Nanobody swaps against an isochorismatase-like domain protein, mutant by mutant

The target is an isochorismatase-like domain-containing protein, and the binder is a nanobody.

Target: MSFEAGGYGEIGIGWGKRPAVIVVDFQLAFTDPAYALGQSAHIHAAVDRTAALLAFARANSVPVASCRTAWCGEKDMILWKATGVRDGMFHGDRPTQMDPRVFDPAYDVNFVKAGPSIFFGTPLVSYLIKAQVDTVIVTGCTTSGCVRASIIDCFSYGFRTIVPEDCVGDMGIEAHRANLLDVGRRYADVVDAEACLSEIRKLTAS

Starting nanobody, numbered straight along the chain: DVQLQASGGGSVQAGGSLRLSCVASQNISDFVSSGWYRQVPGSQRERVALISYTSTYYAGSVEGRFTISRDNAKNSIYLQMNNLKPEDSAVYYCRALYYDTYWGQGTQVTVSS

Computed backbone of the complex, before any changes:
Amino acid sequence: MSFEAGGYGEIGIGWGKRPAVIVVDFQLAFTDPAYALGQSAHIHAAVDRTAALLAFARANSVPVASCRTAWCGEKDMILWKATGVRDGMFHGDRPTQMDPRVFDPAYDVNFVKAGPSIFFGTPLVSYLIKAQVDTVIVTGCTTSGCVRASIIDCFSYGFRTIVPEDCVGDMGIEAHRANLLDVGRRYADVVDAEACLSEIRKLTAS
Amino acid sequence: DVQLQASGGGSVQAGGSLRLSCVASQNISDFVSSGWYRQVPGSQRERVALISYTSTYYAGSVEGRFTISRDNAKNSIYLQMNNLKPEDSAVYYCRALYYDTYWGQGTQVTVSS
């Protein structure tokens, strides 16, 4: 049975009235070329596009929340199979710091997480409820990893989930595309950053 | 392997209309997003319109004048271009995101004043 025969991808999610932007793991471990996992040109391009989106979102009073992955040590680190993720990821280590292009500590709410999803074990849902958010724009890396997990949780909590394809990045372009296809069939609308800017303009024009 | 065939370009006077068509070699219901881009020589390709299922998005320069749509039964994505201006003259490309990024060949639109 094909996806088309099962009705996958037939409808979109659409936008509600109160968007927020979330930023998944744009931290130096994944964005600084000094680190083994920080050398993806695809992720670097996604950081630049996301920086522009966040500047516009903040200027229009749109909530921004971000996360970074860090652990206390080996005792609380989950059983990651990716050894590069395990290296240098303890609280206070430089690889756990947010990339400054996508982080404004005076405006953004930032969570430290110990698992893949920004929703897992964080107060993000409480923040989004307090801000009366109904639509969540998901940005970050990697598209196939923490972003994928975050999209699923975002959908599962009942938020309208929007994914600008140029604001998410991965180490492998094939994995990025496969995950966008999977989430677009089931959970989210896949758009671009310019679509998000356009919708924010409409929602903030009275 | 997806193939996109763009057509419908041509020459019109300012204020005129054209409809571009992009026919896919397969069912388009699973396309993650689809869109129309345009390019003038020496410039970067710019996104003109995007459709993600039922939601549509437009560049500011064309909003209110252009309408993107899709017809799953015909495996087609359309761009209706009304009130055309000389600034709209460009080569227009359709794009689809699926397992890969797929591009149609260009179709020339020329708007004379």

Nobody has tested any of this at the bench: the structures are computed, and so is every effect on binding.

1. The first mutant puts valine in place of Leu97, in CDR3, and is predicted to bind more weakly than the starting design. Leu97 sits lightly against the target's Glu165, Arg177, Leu180 and Val190. Val97 keeps only a light touch on Glu165. A few contacts appear elsewhere, including a hydrogen bond from the binder's Asn27 to the target's Glu4, but they don't make up for the change. The likely reason is size: valine is also greasy, but it is shorter and seems not to fill the same space. The starting design stays the parent.

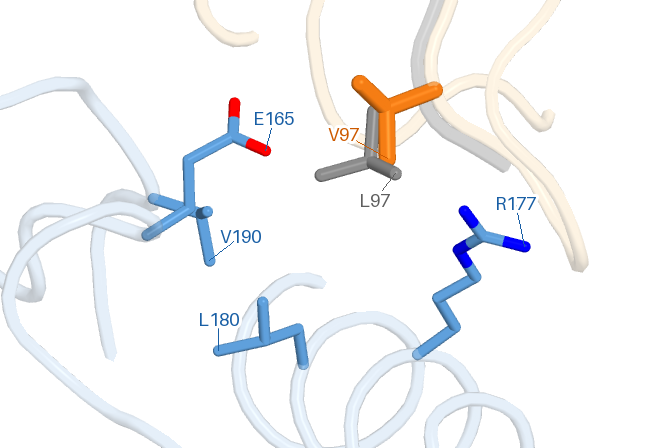
Valine in place of Leu97, near the target's Glu165, Arg177, Leu180 and Val190, with the old side chain in gray, the new one in orange and the target's residues in blue. Each close-up shows one of several predicted models, with close polar atoms joined by dashes; only those that persist from model to model count as bonds in the text.

2. Next comes asparagine in place of Leu50, in CDR2, and by the model this mutant is much less likely to bind. In the parent, Leu50 lies against the target's Val191 and Asp192. With Asn50 the model finds no placement it trusts, so there are no new contacts to read. A fair inference is that a polar amide is a poor substitute for a greasy side chain beside Val191. Leu50 stays.

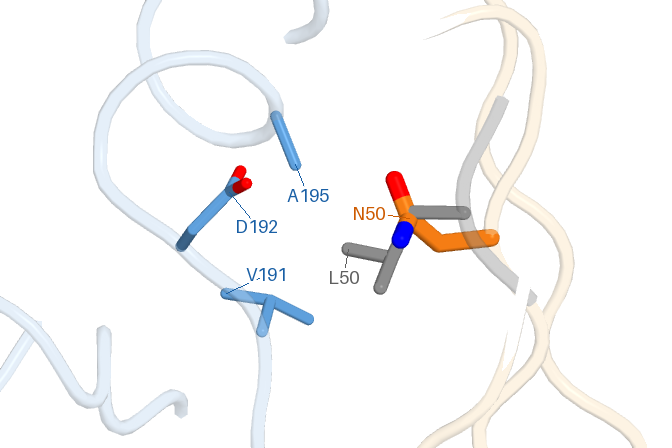
Asparagine in place of Leu50, with the target's Val191, Asp192 and Ala195.

3. This mutant carries two swaps, histidine in place of Asn27 in CDR1 and serine in place of Arg95 in CDR3. It is expected to be a far weaker binder. Asn27 rests on the target's Glu4, while Arg95 forms a salt bridge with the target's Glu165. Neither new residue gets a reliable position in the model. Serine has no charge to offer Glu165, so losing that salt bridge may well contribute, but the swaps came together and the damage can't be divided between them. Neither is kept.

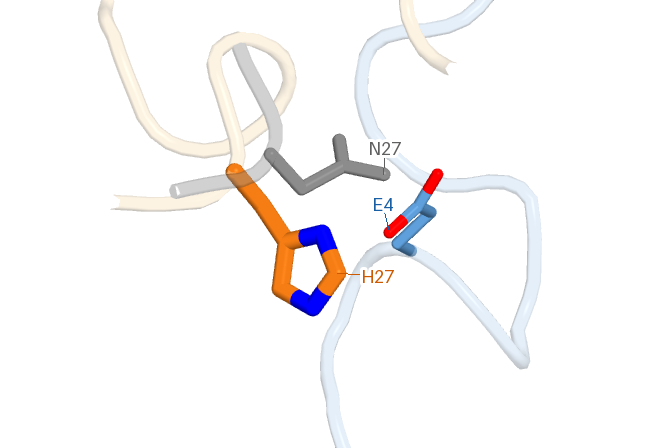
Histidine in place of Asn27, next to the target's Glu4.

4. Back at position 97, phenylalanine in place of Leu97 gives a mutant whose predicted binding is far weaker. The parent's leucine touches Glu165, Arg177, Leu180 and Val190 on the target, all lightly. For Phe97 the model can't settle on a pose. The ring is bulkier than leucine, and my guess is that the space here doesn't admit it. Since the shorter valine also does worse, leucine looks like the best fit of the three. The parent is still the starting design.

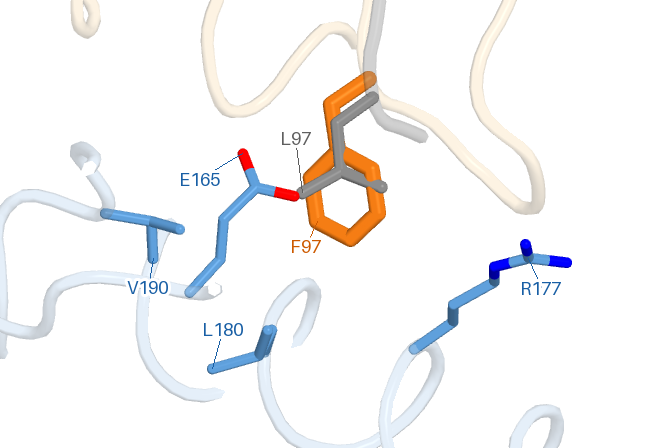
Phenylalanine in place of Leu97, with the target's Glu165, Arg177, Leu180 and Val190.

5. With asparagine in place of Tyr58, in CDR2, the mutant is predicted to bind more tightly than the parent. The residue itself explains little: both Tyr58 and Asn58 only graze the target's Ser198. Elsewhere, the binder's Thr54 gains a hydrogen bond to the backbone of the target's Gly12, while Tyr53 loses its contact with Gly12 and Glu63 loses its salt bridge with the target's Lys202. That is a mixed account, and it doesn't clearly show where the gain comes from. Asn58 is carried forward, and this mutant becomes the parent.

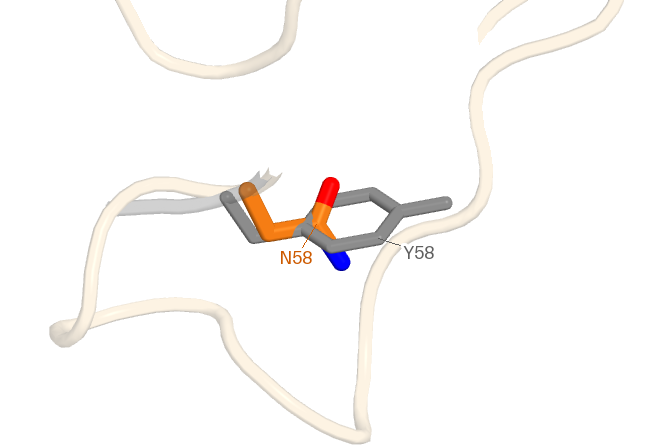
Asparagine in place of Tyr58, where no target residue is close enough to be drawn.

6. Glycine in place of Ser33, in CDR1, makes a mutant that is predicted to bind much more weakly. Ser33 has only slight contact with the target's Glu165 and Val190, and Gly33 has no lasting contact at all. The binder's Leu50 also loses its hold on Asp192, although Leu97 gains one on Arg177. These changes look small for so large a drop. One possible reason is that glycine, having no side chain, leaves a small gap. Ser33 stays.

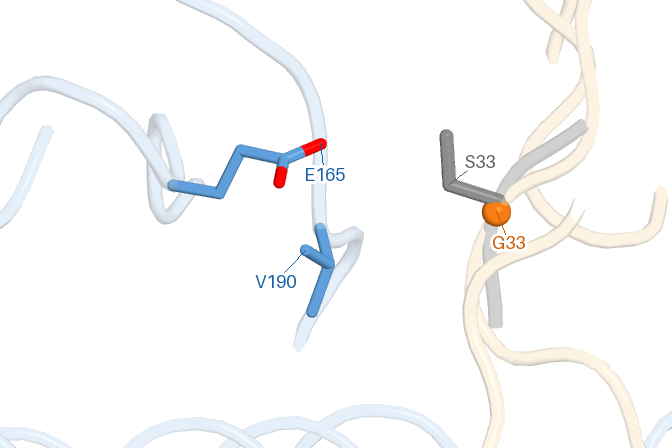
Glycine in place of Ser33, near the target's Glu165 and Val190.

7. The same position now goes the other way in size, with tyrosine in place of Ser33, and the model expects a weaker binder. On paper the contacts improve: Tyr33 hydrogen-bonds to the target's Glu165 and lies against Glu165, Val190 and Val191, where serine made only faint contact. But the binder's Tyr99 loses its hydrogen bond to the target's Arg185. Perhaps the large ring disturbs its neighbors more than its own contacts repay. The parent is unchanged, still with Ser33.

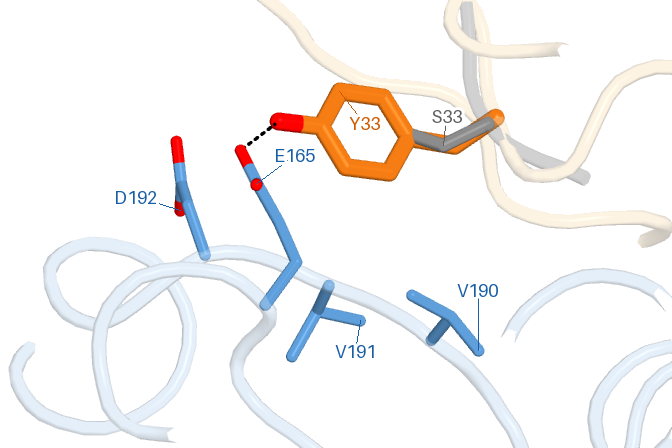
Tyrosine in place of Ser33, with the target's Glu165, Val190, Val191 and Asp192.

8. Two swaps arrive together here, threonine in place of Ser29 in CDR1 and arginine in place of Ser52 in CDR2, and the mutant is much less likely to bind, by the model. Ser29 lightly meets the target's Glu4, Tyr8 and Gly9, and Ser52 hydrogen-bonds to the backbone of Val190. In the mutant neither position is modelled with confidence. Arginine is far larger than serine and charged, so crowding at position 52 is a reasonable suspicion, but nothing here separates it from the threonine. Both swaps are dropped.

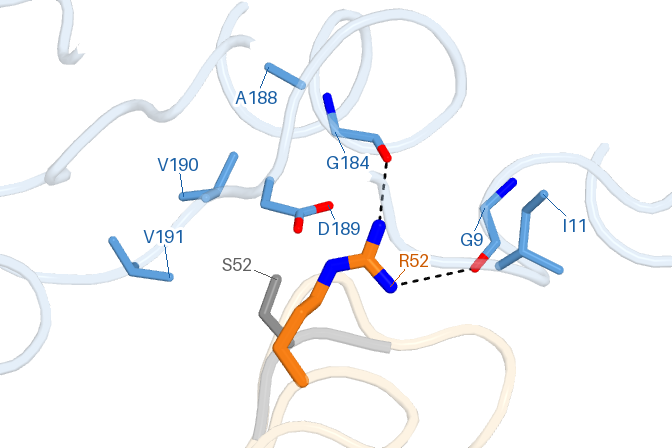
Arginine in place of Ser52, with the target's Gly9, Ile11, Gly184, Ala188, Asp189, Val190 and Val191.

9. Tyrosine in place of Ala59, in CDR2, gives another mutant whose predicted binding is far weaker. Ala59 only brushes the target's Glu194. Tyr59 does much more, with a hydrogen bond to Asp192 and contact with Glu194 and Ala195. Meanwhile other parts of the binder let go: Val32 leaves Leu180, Leu50 leaves Asp192, and Tyr99 loses its hydrogen bond to Arg185. The inference is that a bulky side chain here shifts the rest of the interface, so local gains cost more than they bring. Ala59 remains.

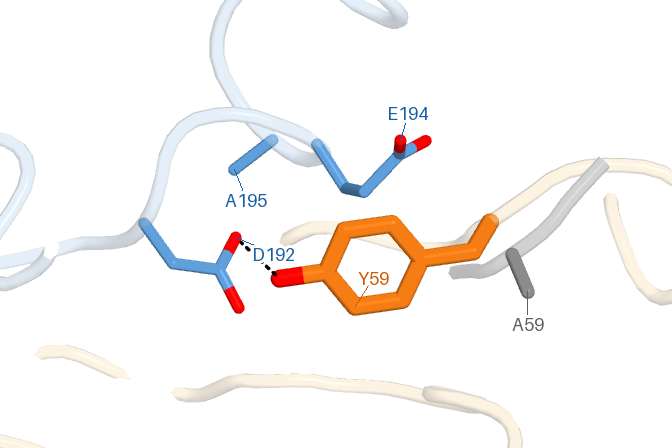
Tyrosine in place of Ala59, with the target's Asp192, Glu194 and Ala195.

10. For histidine in place of Ser55, in CDR2, predicted binding is stronger than the parent's. Ser55 has only passing contact with the target's Gly14 and Asp189. His55 lies against Gly12 and Gly14, in the target's glycine-rich loop. Glycines have no side chains, so a flat ring can plausibly cover surface that a small serine leaves open. The swap is kept, and the parent now carries Asn58 and His55.

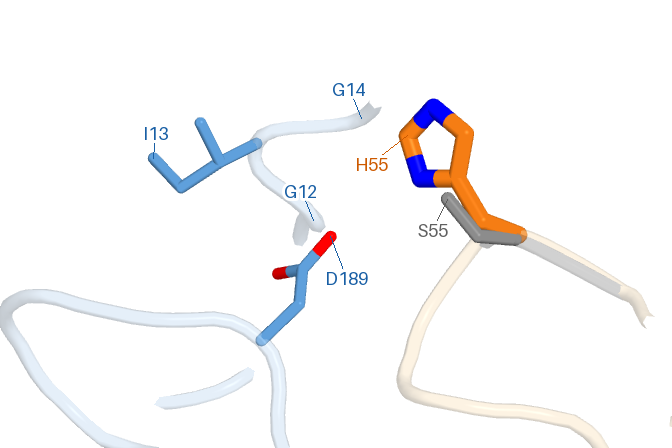
Histidine in place of Ser55, near the target's Gly12, Ile13, Gly14 and Asp189.

11. Threonine in place of Tyr57, also in CDR2, is expected to make a much weaker binder. In the parent, Tyr57 hydrogen-bonds to the target's Trp15 and spreads over Trp15, Val191, Ala195 and Glu199. The model offers no dependable position for Thr57. Threonine still has a hydroxyl but lacks the ring, so it probably can't cover that surface. Tyr57 is retained.

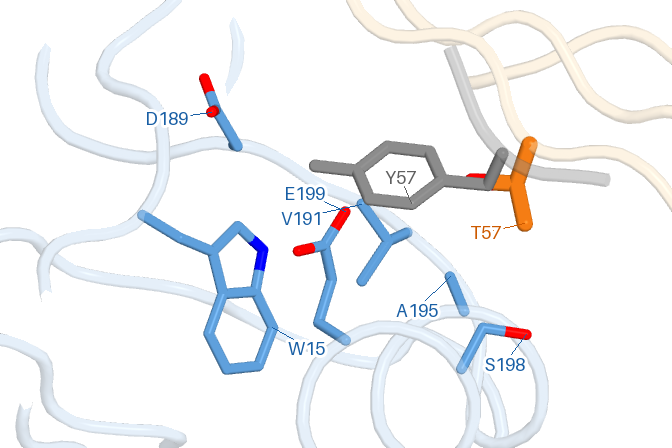
Threonine in place of Tyr57, with the target's Trp15, Asp189, Val191, Ala195, Ser198 and Glu199.

12. Aspartate in place of Ser29, in CDR1, yields a mutant that is predicted to bind more weakly. Ser29 makes slight contact with the target's Glu4 and Gly9, whereas Asp29 presses against Glu4. The binder's Asn27 loses its hydrogen bond to that same glutamate. Two negative charges side by side should repel each other, which is the simplest reading of the drop. Ser29 stays in the parent.

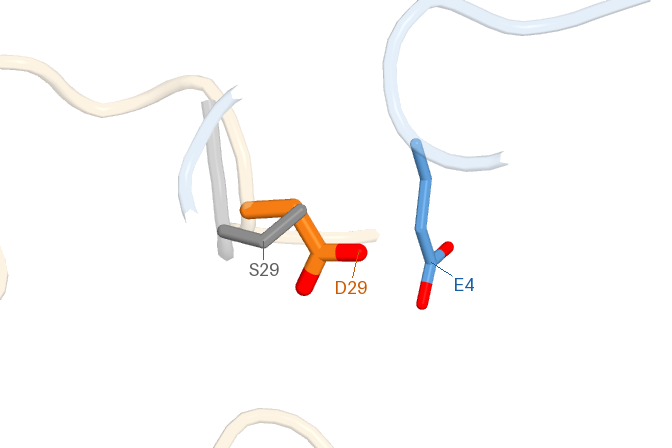
Aspartate in place of Ser29, beside the target's Glu4.

13. A double mutant follows in CDR2, with glycine in place of Ser52 and phenylalanine in place of Tyr53, and it is predicted to bind more tightly than the parent. Ser52 gives up its hydrogen bond to the backbone of the target's Val190, and Gly52 has no steady contact. Tyr53 also loses a hydrogen bond, to the backbone of Gly184, but Phe53 still covers Gly9, Ile11 and Gly184 and now reaches Arg185. Around them, the binder's Ser29 settles on Glu4 and Asp30 on Phe3. Perhaps the greasy ring suits this patch without its hydroxyl, though the two swaps can't be credited separately. Both are carried forward.

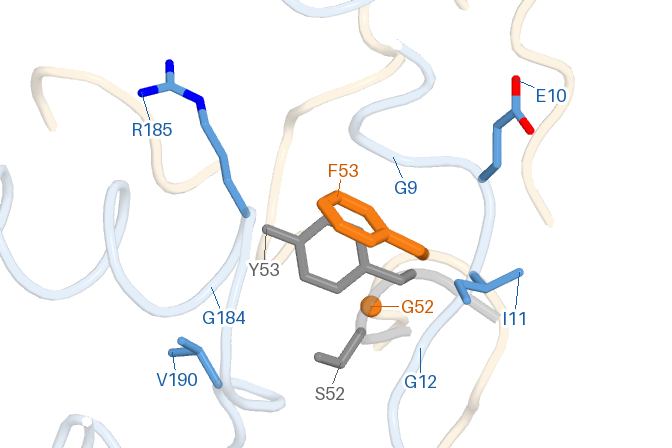
Glycine in place of Ser52 and phenylalanine in place of Tyr53, with the target's Gly9, Glu10, Ile11, Gly12, Gly184, Arg185 and Val190.

14. Histidine in place of Thr101, in CDR3, is less likely to bind than the parent, by the model. Thr101 hydrogen-bonds to the target's Arg177. His101 keeps that bond, adds one to Glu165 and lies against Arg177, so the local picture looks richer. The losses are elsewhere: Asp30 leaves Phe3, and Leu50 leaves Asp192. They may matter, but the contacts don't really settle why this mutant falls behind. Thr101 is kept.

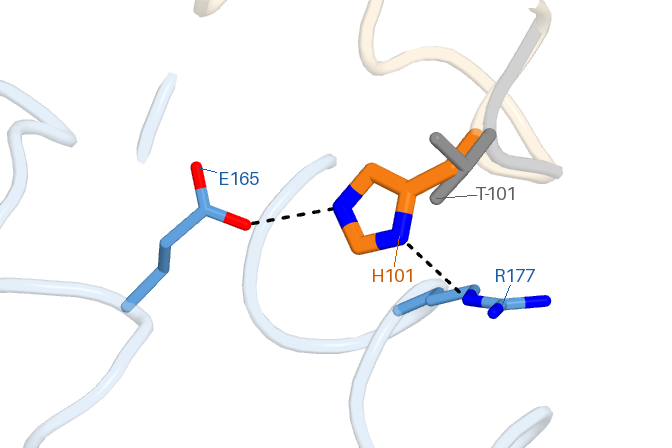
Histidine in place of Thr101, with the target's Glu165 and Arg177.

15. Position 57 comes up again, now with phenylalanine in place of Tyr57, and predicted binding is far weaker. This swap keeps the ring and removes only the hydroxyl, which in the parent can hydrogen-bond to the target's Trp15. Even so, the model gives Phe57 no trustworthy placement. Threonine has a hydroxyl without the ring and also fares far worse, so the inference is that this spot needs both features in one side chain. Tyr57 stays.

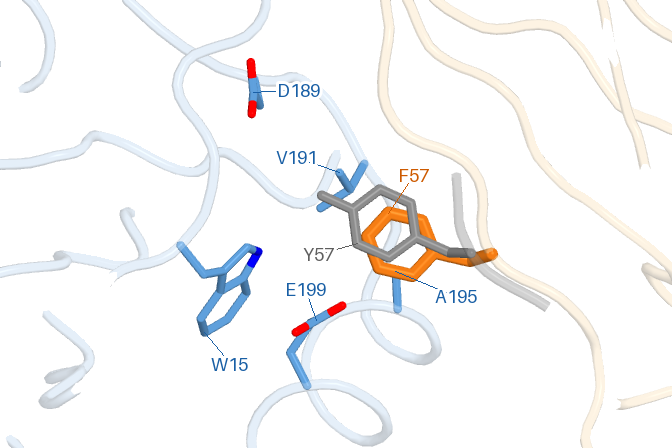
Phenylalanine in place of Tyr57, with the target's Trp15, Asp189, Val191, Ala195 and Glu199.

The overall best is therefore the mutant from paragraph 13, with Asn58, His55, Gly52 and Phe53. It is predicted to bind far more tightly than the starting design.

Final nanobody: DVQLQASGGGSVQAGGSLRLSCVASQNISDFVSSGWYRQVPGSQRERVALIGFTHTYNAGSVEGRFTISRDNAKNSIYLQMNNLKPEDSAVYYCRALYYDTYWGQGTQVTVSS

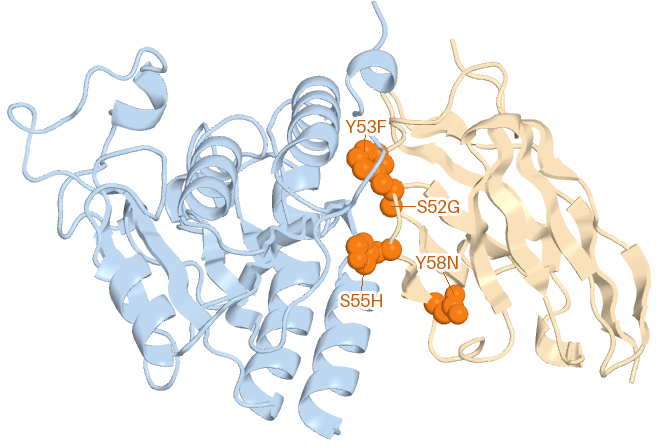
The whole final complex, with the target in pale blue, the nanobody in pale orange and the side chains that differ from the start as orange spheres.

So what does this target want from a binder? The predictions favor a CDR2 that does much of the work. Position 57 calls for tyrosine, ring and hydroxyl together, against Trp15, Val191, Ala195 and Glu199. Position 50 favors a greasy leucine beside Val191 over a polar asparagine. Histidine at 55 suits the glycine-rich loop, and asparagine beats tyrosine at 58, for reasons the contacts leave open. Glycine at 52 with phenylalanine at 53 works as a pair, but neither has been tried alone.

In CDR3, leucine fits position 97 better than anything smaller or larger tried there, and threonine is preferred to histidine at 101. The final model also keeps salt bridges from Arg95 to Glu165, Asp100 to Arg177, Arg47 to Asp192 and Asp30 to Arg185. They look worth preserving, although only Arg95 was ever changed, and then alongside Asn27.

As for what to avoid, the predictions disfavor bulk at position 59, any departure from serine tried at 33, and a negative charge at 29, facing Glu4. Tyr33, Tyr59 and His101 share one more lesson: a swap can add contacts where it sits and still be predicted to weaken binding, so check what the rest of the interface loses.